# Nanobody design against a Paenibacillus tyrosine recombinase domain protein

Target sequence: MSRITKDELVLFISDLEKYEDIALLLCTFLGITREELSTLTVNSVLKDDLFLYDRDKTRVFNYNDTSEHQLLRSLLARMNEEEIRNISRNMDERFVRLGELINMKNMTFDYIRASGKEAGTF

Starting nanobody sequence: QVQLVESGGGLVQAGGSLRLSCAASGILSDYTDVAWYRQDPGKQRALVARIFSRGETNYDDSVKGRFTISRDNAKNTVHLQMNSLKPEDTAVYYCNAFDYLEVEDYWGQGTQVTVSS

In silico complex, binder last:
């Protein structure tokens, strides 16, 4: 199965409406992990950075000037606490449904994250 | 280039209603969401209501059941119907348009809403 490119991701995003679904795809493509996603709150979201947690480890995710980083920054700044918590909610089932919307078989967290790595985002 | 022009603000007694309007002076893409934010003195702008390009809506809990956001794509306008107004609804209200595909963000100049007891 070939990986999706950045251009293909942008096309998929154009068919979505909810910010939490767009943010899920972007975070995953940009290398944010399942655990880091599950711990996001409004307090994680800073003007120029994300504070990410993986159990007892933290890291700072810095936005760069690429369009995918700037879109994620803009979306997270507009989302309330419930929307941010929803980014990771039922993630595996949501990836299946998102794949169906864009006619992609076997769309998973791991597939999208691997595609991001191949695209050089992390 | 898009310009947003708000109208409909003013002074109203508690329990009254106002209808805010936001007219866009340019073409909004199919990926543009429109929202109303409020700003209290010394605070950051806070979301009041948003209408997504495909019609879904989102409201702050404090206004649910009282405020209704609606969109008229033919007239390129968005409205905020504000019912059962309370003194705590007093703020400057801003119209915002955000194209999430091009990552373009437009703001109006704001309109004052003042609710007296």
């Amino acid at each position: 199965m070939s990986r999706i490119t950045k251009d293909e991701l942008v096309l998929f995003i154009s068919d979505l409406e909810k910010y939490e679904d767009i943010a899920l795809l972007l975070c995953t493509f940009l290398g944010i992990t399942r655990e880091e996603l599950s711990t996001l709150t409004v307090n994680s979201v800073l003007k120029d950075d994300l504070f990410l947690y993986d159990r007892d480890k933290t890291r700072v995710f810095n936005y760069n000037d690429t369009s995918e980083h700037q879109l994620l920054r803009s979306l997270l700044a507009r989302m309330n606490e419930e929307e941010i918590r929803n980014i990771s909610r039922n993630m595996d089932e949501r990836f299946v449904r998102l794949g169906e919307l864009i006619n992609m078989k076997n769309m998973t967290f791991d597939y999208i994250r691997a595609s991001g790595k191949e695209a050089g985002t992390f | 280039q898009v310009q947003l022009v708000e109208s409909g603000g003013g002074l109203v007694q508690a329990g009254g209603s106002l209808r805010l309007s936001c007219a866009a002076s340019g073409i909004l893409s199919d990926y543009t969401d429109v929202a109303w934010y409020r700003q209290d003195p010394g605070k950051q702008r806070a979301l009041v209501a948003r209408i997504f390009s495909r019609g879904e809506t989102n409201y702050d809990d404090s206004v649910k059941g009282r405020f209704t956001i609606s969109r008229d794509n033919a007239k390129n306008t968005v409205h905020l119907q504000m019912n059962s107004l309370k003194p705590e609804d007093t703020a400057v209200y801003y119209c915002n348009a955000f194209d999430y595909l091009e990552v373009e963000d437009y703001w109006g100049q704001g309109t004052q809403v003042t609710v007296s007891s």

The target was a Tyr recombinase domain-containing protein from Paenibacillus, possibly just one domain of it. The site lay on helical stretches spanning target Val10 to Ile22 and Ser67 to Glu83, including a short loop at Leu16 and Glu17. Numbering runs sequentially along each chain, not by an antibody scheme.

All structures, and all verdicts on whether a change helped binding, came from computation rather than measurement. Each round was compared with the best design so far, called the reference.

## Round 1: tyrosine 31 to isoleucine, asparagine 58 to leucine

Binder Tyr31 in CDR1 and Asn58 in CDR2 both became aliphatic. Neither had known contacts, since the starting design could not be placed reliably on the target. The pair was predicted to weaken binding. The variant's placement was also uncertain, so the loss had no structural explanation.

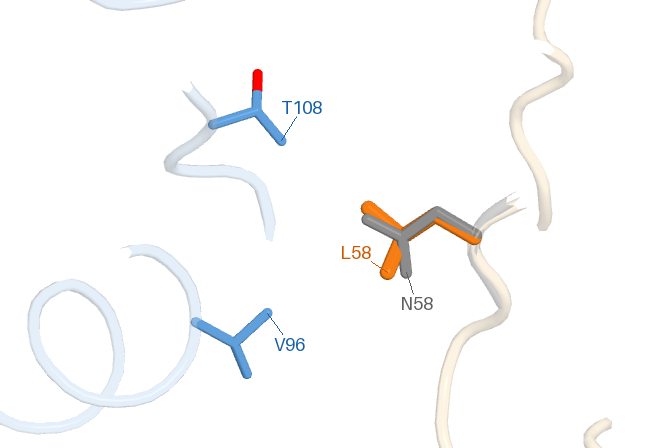
Asparagine 58 to leucine near target Val96 and Thr108, with the old binder laid onto the new pose; close-ups show old side chains in gray, new ones in orange and target residues in blue. Only one of the repeated predictions is pictured each time, with dashes for its possible hydrogen bonds; the text goes by what most predictions agree on, which may be fewer bonds.

## Round 2: aspartate 105 to proline

Binder Asp105, late in CDR3 and without an established partner, became proline. The variant came out behind in the prediction. Proline removed a charge and restricted the backbone, but with no dependable pose neither effect could be blamed.

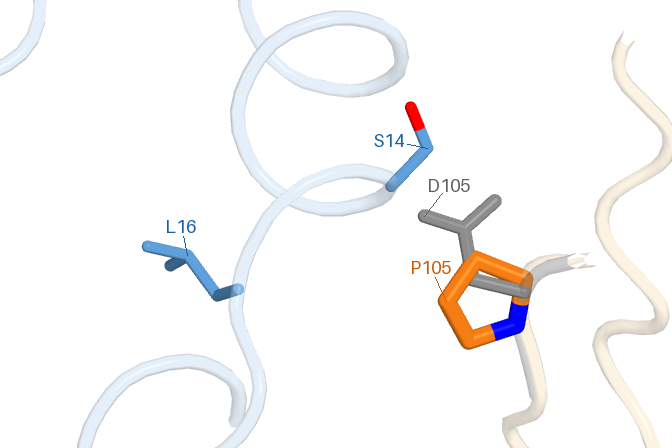
Aspartate 105 to proline near target Ser14 and Leu16, with the old binder laid onto the new pose.

## Round 3: asparagine 96 to arginine, phenylalanine 98 to tyrosine

The binder's CDR3 gained a positive charge at 96 and a hydroxyl at 98, where the original contacts were unknown. By the model, this design was less likely to bind. Its pose stayed unresolved, and the two effects could not be separated.

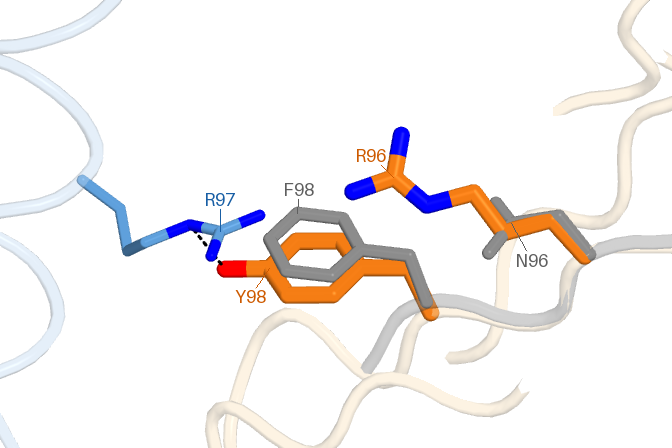
Asparagine 96 to arginine and phenylalanine 98 to tyrosine near target Arg97, with the old binder laid onto the new pose.

## Round 4: arginine 50 to leucine, asparagine 58 to aspartate

Two CDR2 changes made the binder more negative, replacing residues with no assigned contacts. Together they were expected to hurt binding. No trustworthy interface emerged to show why.

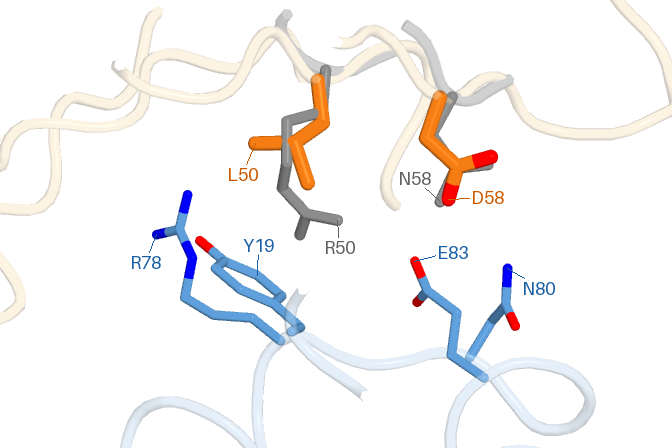
Arginine 50 to leucine and asparagine 58 to aspartate, with target Tyr19, Arg78, Asn80 and Glu83.

## Round 5: aspartate 105 to tyrosine

A large aromatic ring replaced binder Asp105, whose partners were still unknown. The prediction put this variant behind the reference, and the added bulk brought no settled pose.

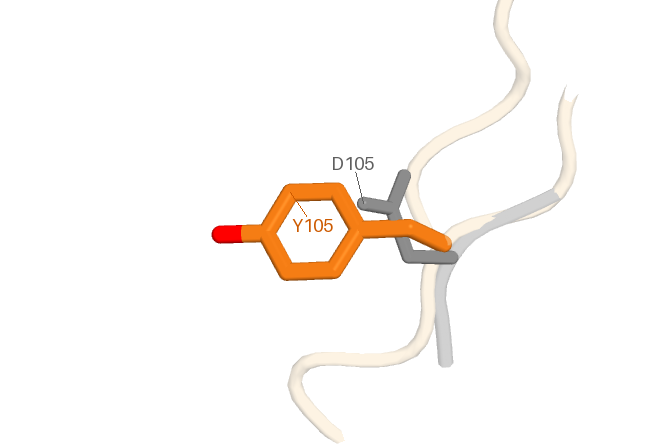
Aspartate 105 to tyrosine, with the old binder laid onto the new pose and no target residue close enough to draw.

## Round 6: aspartate 105 to glycine

The same unplaced CDR3 residue lost its side chain altogether. Weaker binding was predicted, again without a reliable pose. Rigid, bulky and flexible replacements had all fallen short, suggesting that the carboxylate itself was useful.

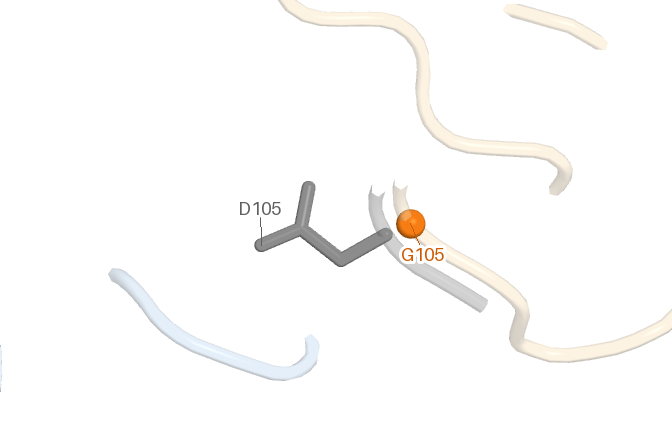
Aspartate 105 to glycine, with the old binder laid onto the new pose and no target residue within drawing range.

## Round 7: tyrosine 31 to aspartate

A small acidic side chain replaced the ring of binder Tyr31 in CDR1, which had no defined contacts. The model rated the variant less likely to bind. Its position on the target was too uncertain to supply a reason.

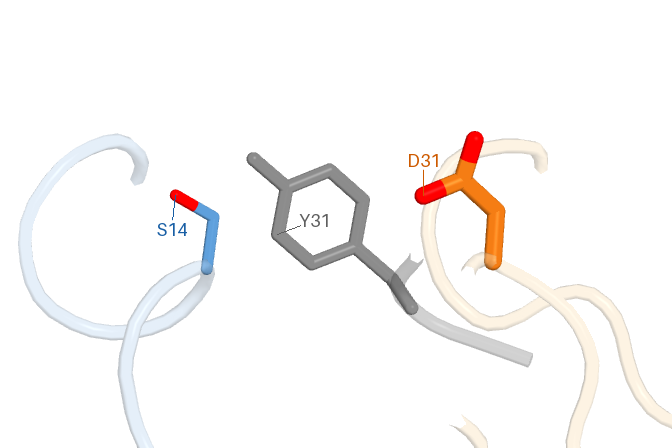
Tyrosine 31 to aspartate, with target Ser14.

## Round 8: arginine 50 to tyrosine, asparagine 58 to lysine

These changes moved a positive charge along the binder's CDR2 from 50 to 58 and left a ring behind. Neither original residue had a known partner. The combination was predicted to weaken binding, and no interpretable contacts appeared.

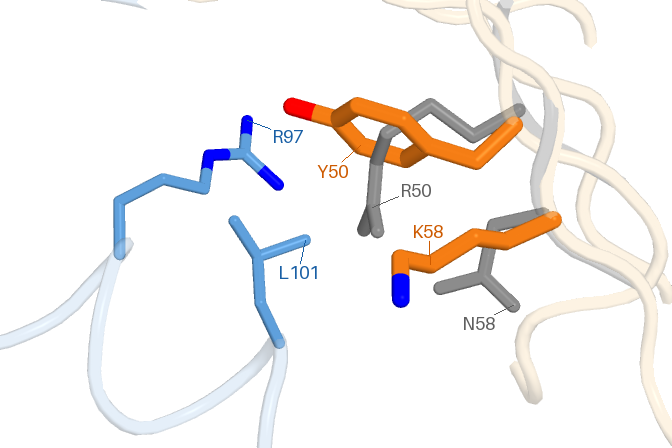
Arginine 50 to tyrosine and asparagine 58 to lysine near target Arg97 and Leu101, with the old binder laid onto the new pose.

## Round 9: leucine 101 to tyrosine

Binder Leu101 in CDR3, also without assigned contacts, became the larger tyrosine. This was expected to hurt binding. The complex remained poorly defined, leaving the cause open.

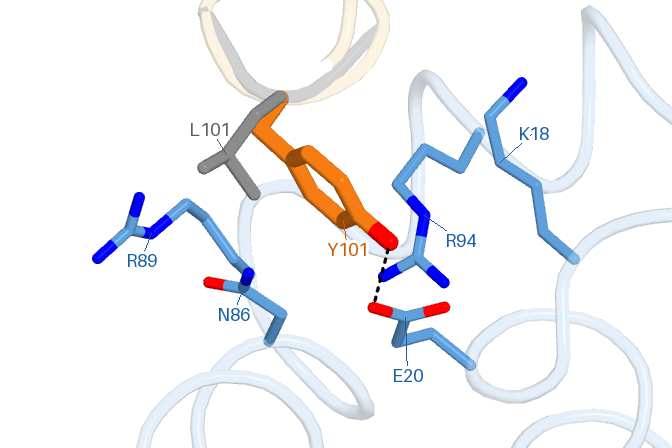
Leucine 101 to tyrosine near target Lys18, Glu20, Asn86, Arg89 and Arg94, with the old binder laid onto the new pose.

## Round 10: glutamate 56 to serine

Binder Glu56 in CDR2, whose surroundings were unresolved, became small and neutral. The change was predicted to strengthen binding greatly, and the variant became the reference.

The nanobody now had a credible pose. Ser56 lay against target Glu17 and hydrogen-bonded to it through both backbone and side chain. The original glutamate would probably have repelled Glu17, whereas serine offered it a hydrogen-bond donor.

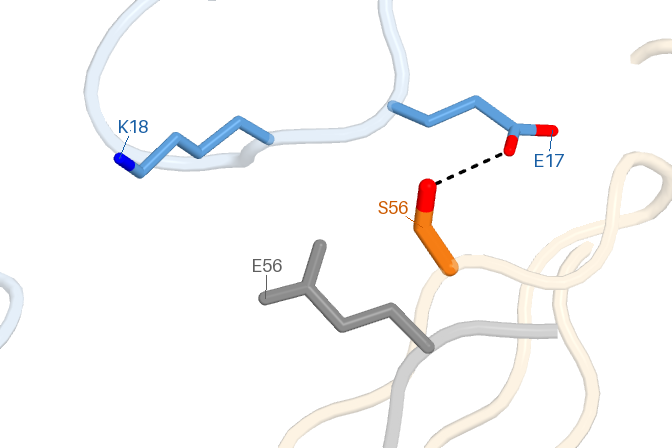
Glutamate 56 to serine, with target Glu17 and Lys18.

## Round 11: threonine 32 to asparagine

Binder Thr32 in CDR1 had made no consistent contact with the target. With asparagine there, the design came out ahead in the prediction and was carried forward.

Asn32 hydrogen-bonded to the backbone of target Ser14, plausibly because its amide reached farther than threonine's hydroxyl. Binder Gly55 gained a backbone hydrogen bond to target Glu17, and binder Tyr100 settled against target Leu71. Binder Arg50 traded its links to target Arg78 and Glu83 for a hydrogen bond to Tyr19, while binder Tyr31 left Ser14. The benefit may have reflected this wider adjustment.

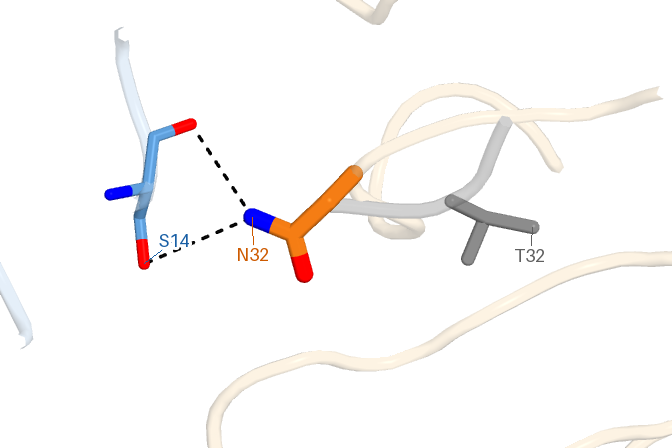
Threonine 32 to asparagine, with target Ser14.

## Round 12: serine 56 to tyrosine

Tyrosine replaced binder Ser56, which had rested on target Glu17 and hydrogen-bonded to it by backbone and side chain. The variant was less likely to bind, by the model.

Tyr56 kept the packing and the backbone bond but lost the side-chain bond, and binder Arg54 came away from target Asp15. Being neutral was apparently not enough: the hydroxyl seemed to need serine's short reach.

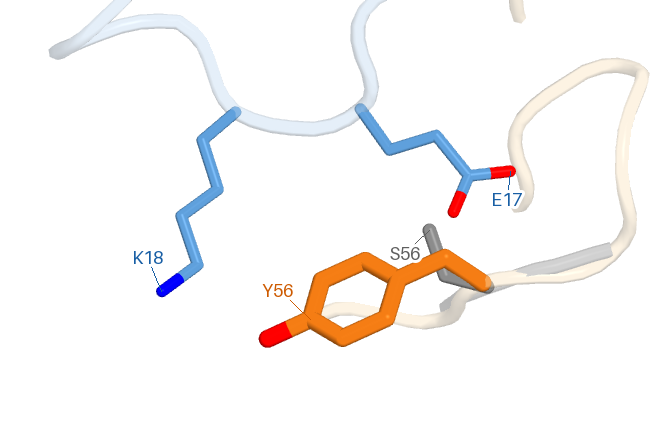
Serine 56 to tyrosine, with target Glu17 and Lys18.

## Round 13: arginine 54 to lysine

Binder Arg54 in CDR2 had lain against target Asp15 and Glu17, with a backbone hydrogen bond to Glu17. Lysine left predicted binding essentially unchanged, and the reference stood. The same contacts persisted, suggesting that either long, positive side chain suited this acidic patch.

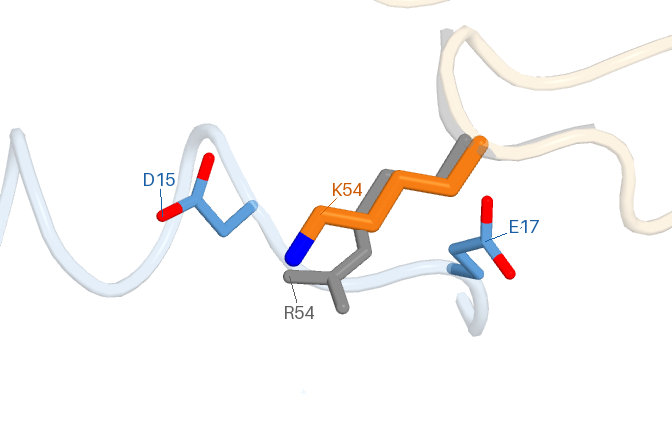
Arginine 54 to lysine, with target Asp15 and Glu17.

## Round 14: arginine 50 to phenylalanine, asparagine 96 to tyrosine

Aromatic rings replaced two polar binder residues. Arg50 had packed against target Tyr19 and hydrogen-bonded to it, and Asn96 had hydrogen-bonded to target Arg78. The variant fell far behind in the prediction.

It could no longer be placed reliably. Lost hydrogen bonds or crowding may have been responsible, but neither change was tested alone.

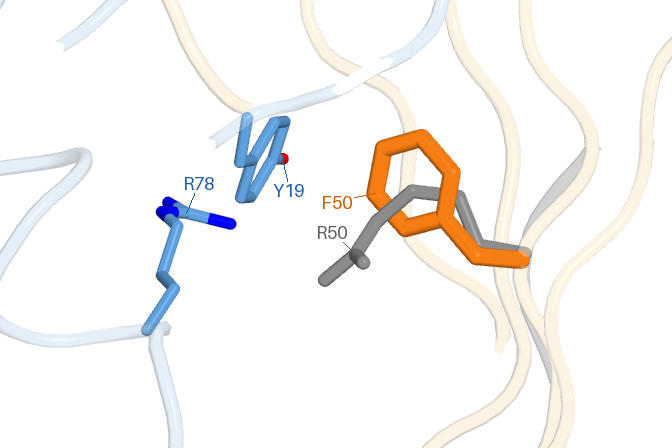
Arginine 50 to phenylalanine near target Tyr19 and Arg78, with the variant laid onto the earlier design's pose.

## Round 15: arginine 54 to lysine, leucine 101 to proline

Lysine again replaced binder Arg54, beside target Asp15 and Glu17. Proline replaced binder Leu101, which had only grazed target Val10 and Ser67. The pair was expected to help binding, and both changes entered the reference.

Lys54 preserved arginine's contacts, while Pro101 packed against Val10. Since lysine alone had made no difference, proline was the likelier source of the gain. Its compact ring may have fitted the helix surface and steadied CDR3.

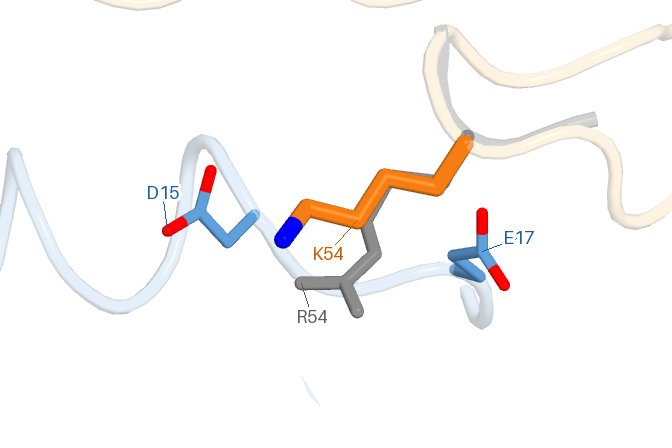
Arginine 54 to lysine, with target Asp15 and Glu17.

## Round 16: aspartate 33 to glutamate, aspartate 99 to lysine

Binder Asp33 in CDR1, which had packed against and hydrogen-bonded to target Tyr19, grew by one carbon. Binder Asp99 in CDR3, with no lasting contact, reversed its charge. The model judged this design more likely to bind, and it became the reference.

Glu33 kept both Tyr19 contacts and added a salt bridge to target Arg78, probably through its extra reach. Lys99 found no steady partner. Binder Arg50 gave up its hydrogen bond to Tyr19 and regained its bond to the Arg78 backbone and its salt bridge to Glu83, despite nearing Arg78's positive charge. Binder Asn32 lost its bond to Ser14, and binder Lys54 its packing on Asp15. The Glu33 bridge was a plausible explanation, though neither change was isolated.

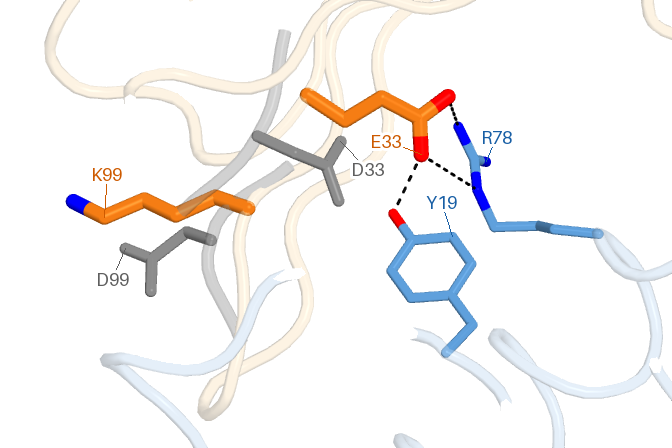
Aspartate 33 to glutamate and aspartate 99 to lysine, with target Tyr19 and Arg78.

## Round 17: proline 101 to leucine

Binder Pro101, by then resting on target Val10 and Ser14, reverted to leucine. This was predicted to weaken binding sharply.

Leu101 touched Val10 but not Ser14. Farther away, binder Glu33 and Arg50 lost their bonds to target Arg78. Binder Asn32, Lys54 and Phe98 picked up contacts with target Ser14, Asp15 and Leu71, respectively, which evidently did not compensate. This single change confirmed proline's value in the model, perhaps because it held the loop in a shape that supported the Arg78 contacts.

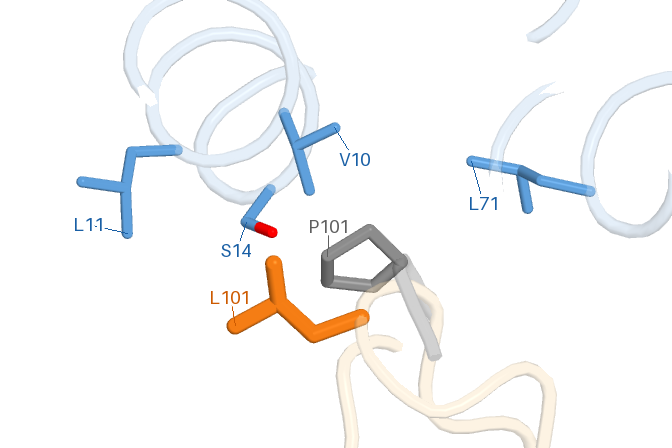
Proline 101 to leucine, with target Val10, Leu11, Ser14 and Leu71.

## The final design

The best design came from round 16. It carried Asn32, Glu33, Lys54, Ser56, Lys99 and Pro101, had a confidently modelled interface, and came out far ahead of the start in the prediction.

Final nanobody sequence: QVQLVESGGGLVQAGGSLRLSCAASGILSDYNEVAWYRQDPGKQRALVARIFSKGSTNYDDSVKGRFTISRDNAKNTVHLQMNSLKPEDTAVYYCNAFKYPEVEDYWGQGTQVTVSS

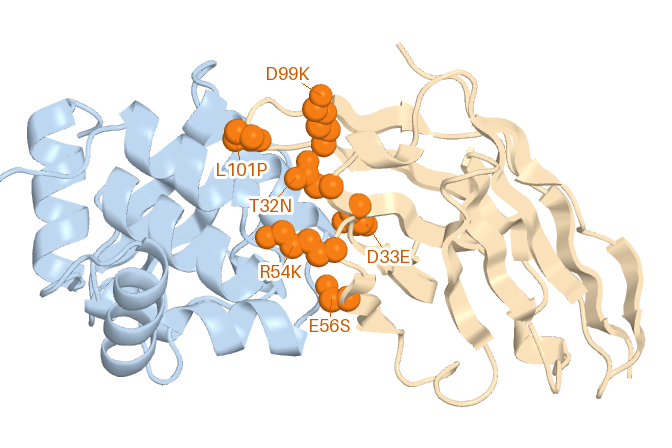
The whole final complex, with the target pale blue, the binder pale orange and side chains differing from the start as orange spheres.

## What the predictions favor at this site

Around target Glu17, the predictions favored small hydrogen-bond donors. Binder Ser53, Ser56 and the Lys54 backbone all bonded to it, with Phe52 packed alongside. Position 56 did better with serine than with an acid or a bulky ring, while 54 accepted lysine or arginine.

Around target Tyr19 and Arg78, the favored arrangement was polar. Binder Glu33 engaged both, Asp105 formed another salt bridge to Arg78, and Asn96 hydrogen-bonded to it. Binder Arg50 packed on Tyr19 and paired with target Glu83. Every replacement at 50, 96 or 105 was disfavored, although those at 50 and 96 were only tested in pairs.

CDR3 supplied the hydrophobic cover. Binder Phe98 lay on target Tyr19, Ser74, Leu75 and Arg78; Tyr100 on Ile13, Ser14, Tyr19, Ile22 and Leu71; and Val103 on Leu71 and Ser74. At 101, facing target Val10 and Ser14, the predictions favored compact, rigid proline and argued against larger side chains.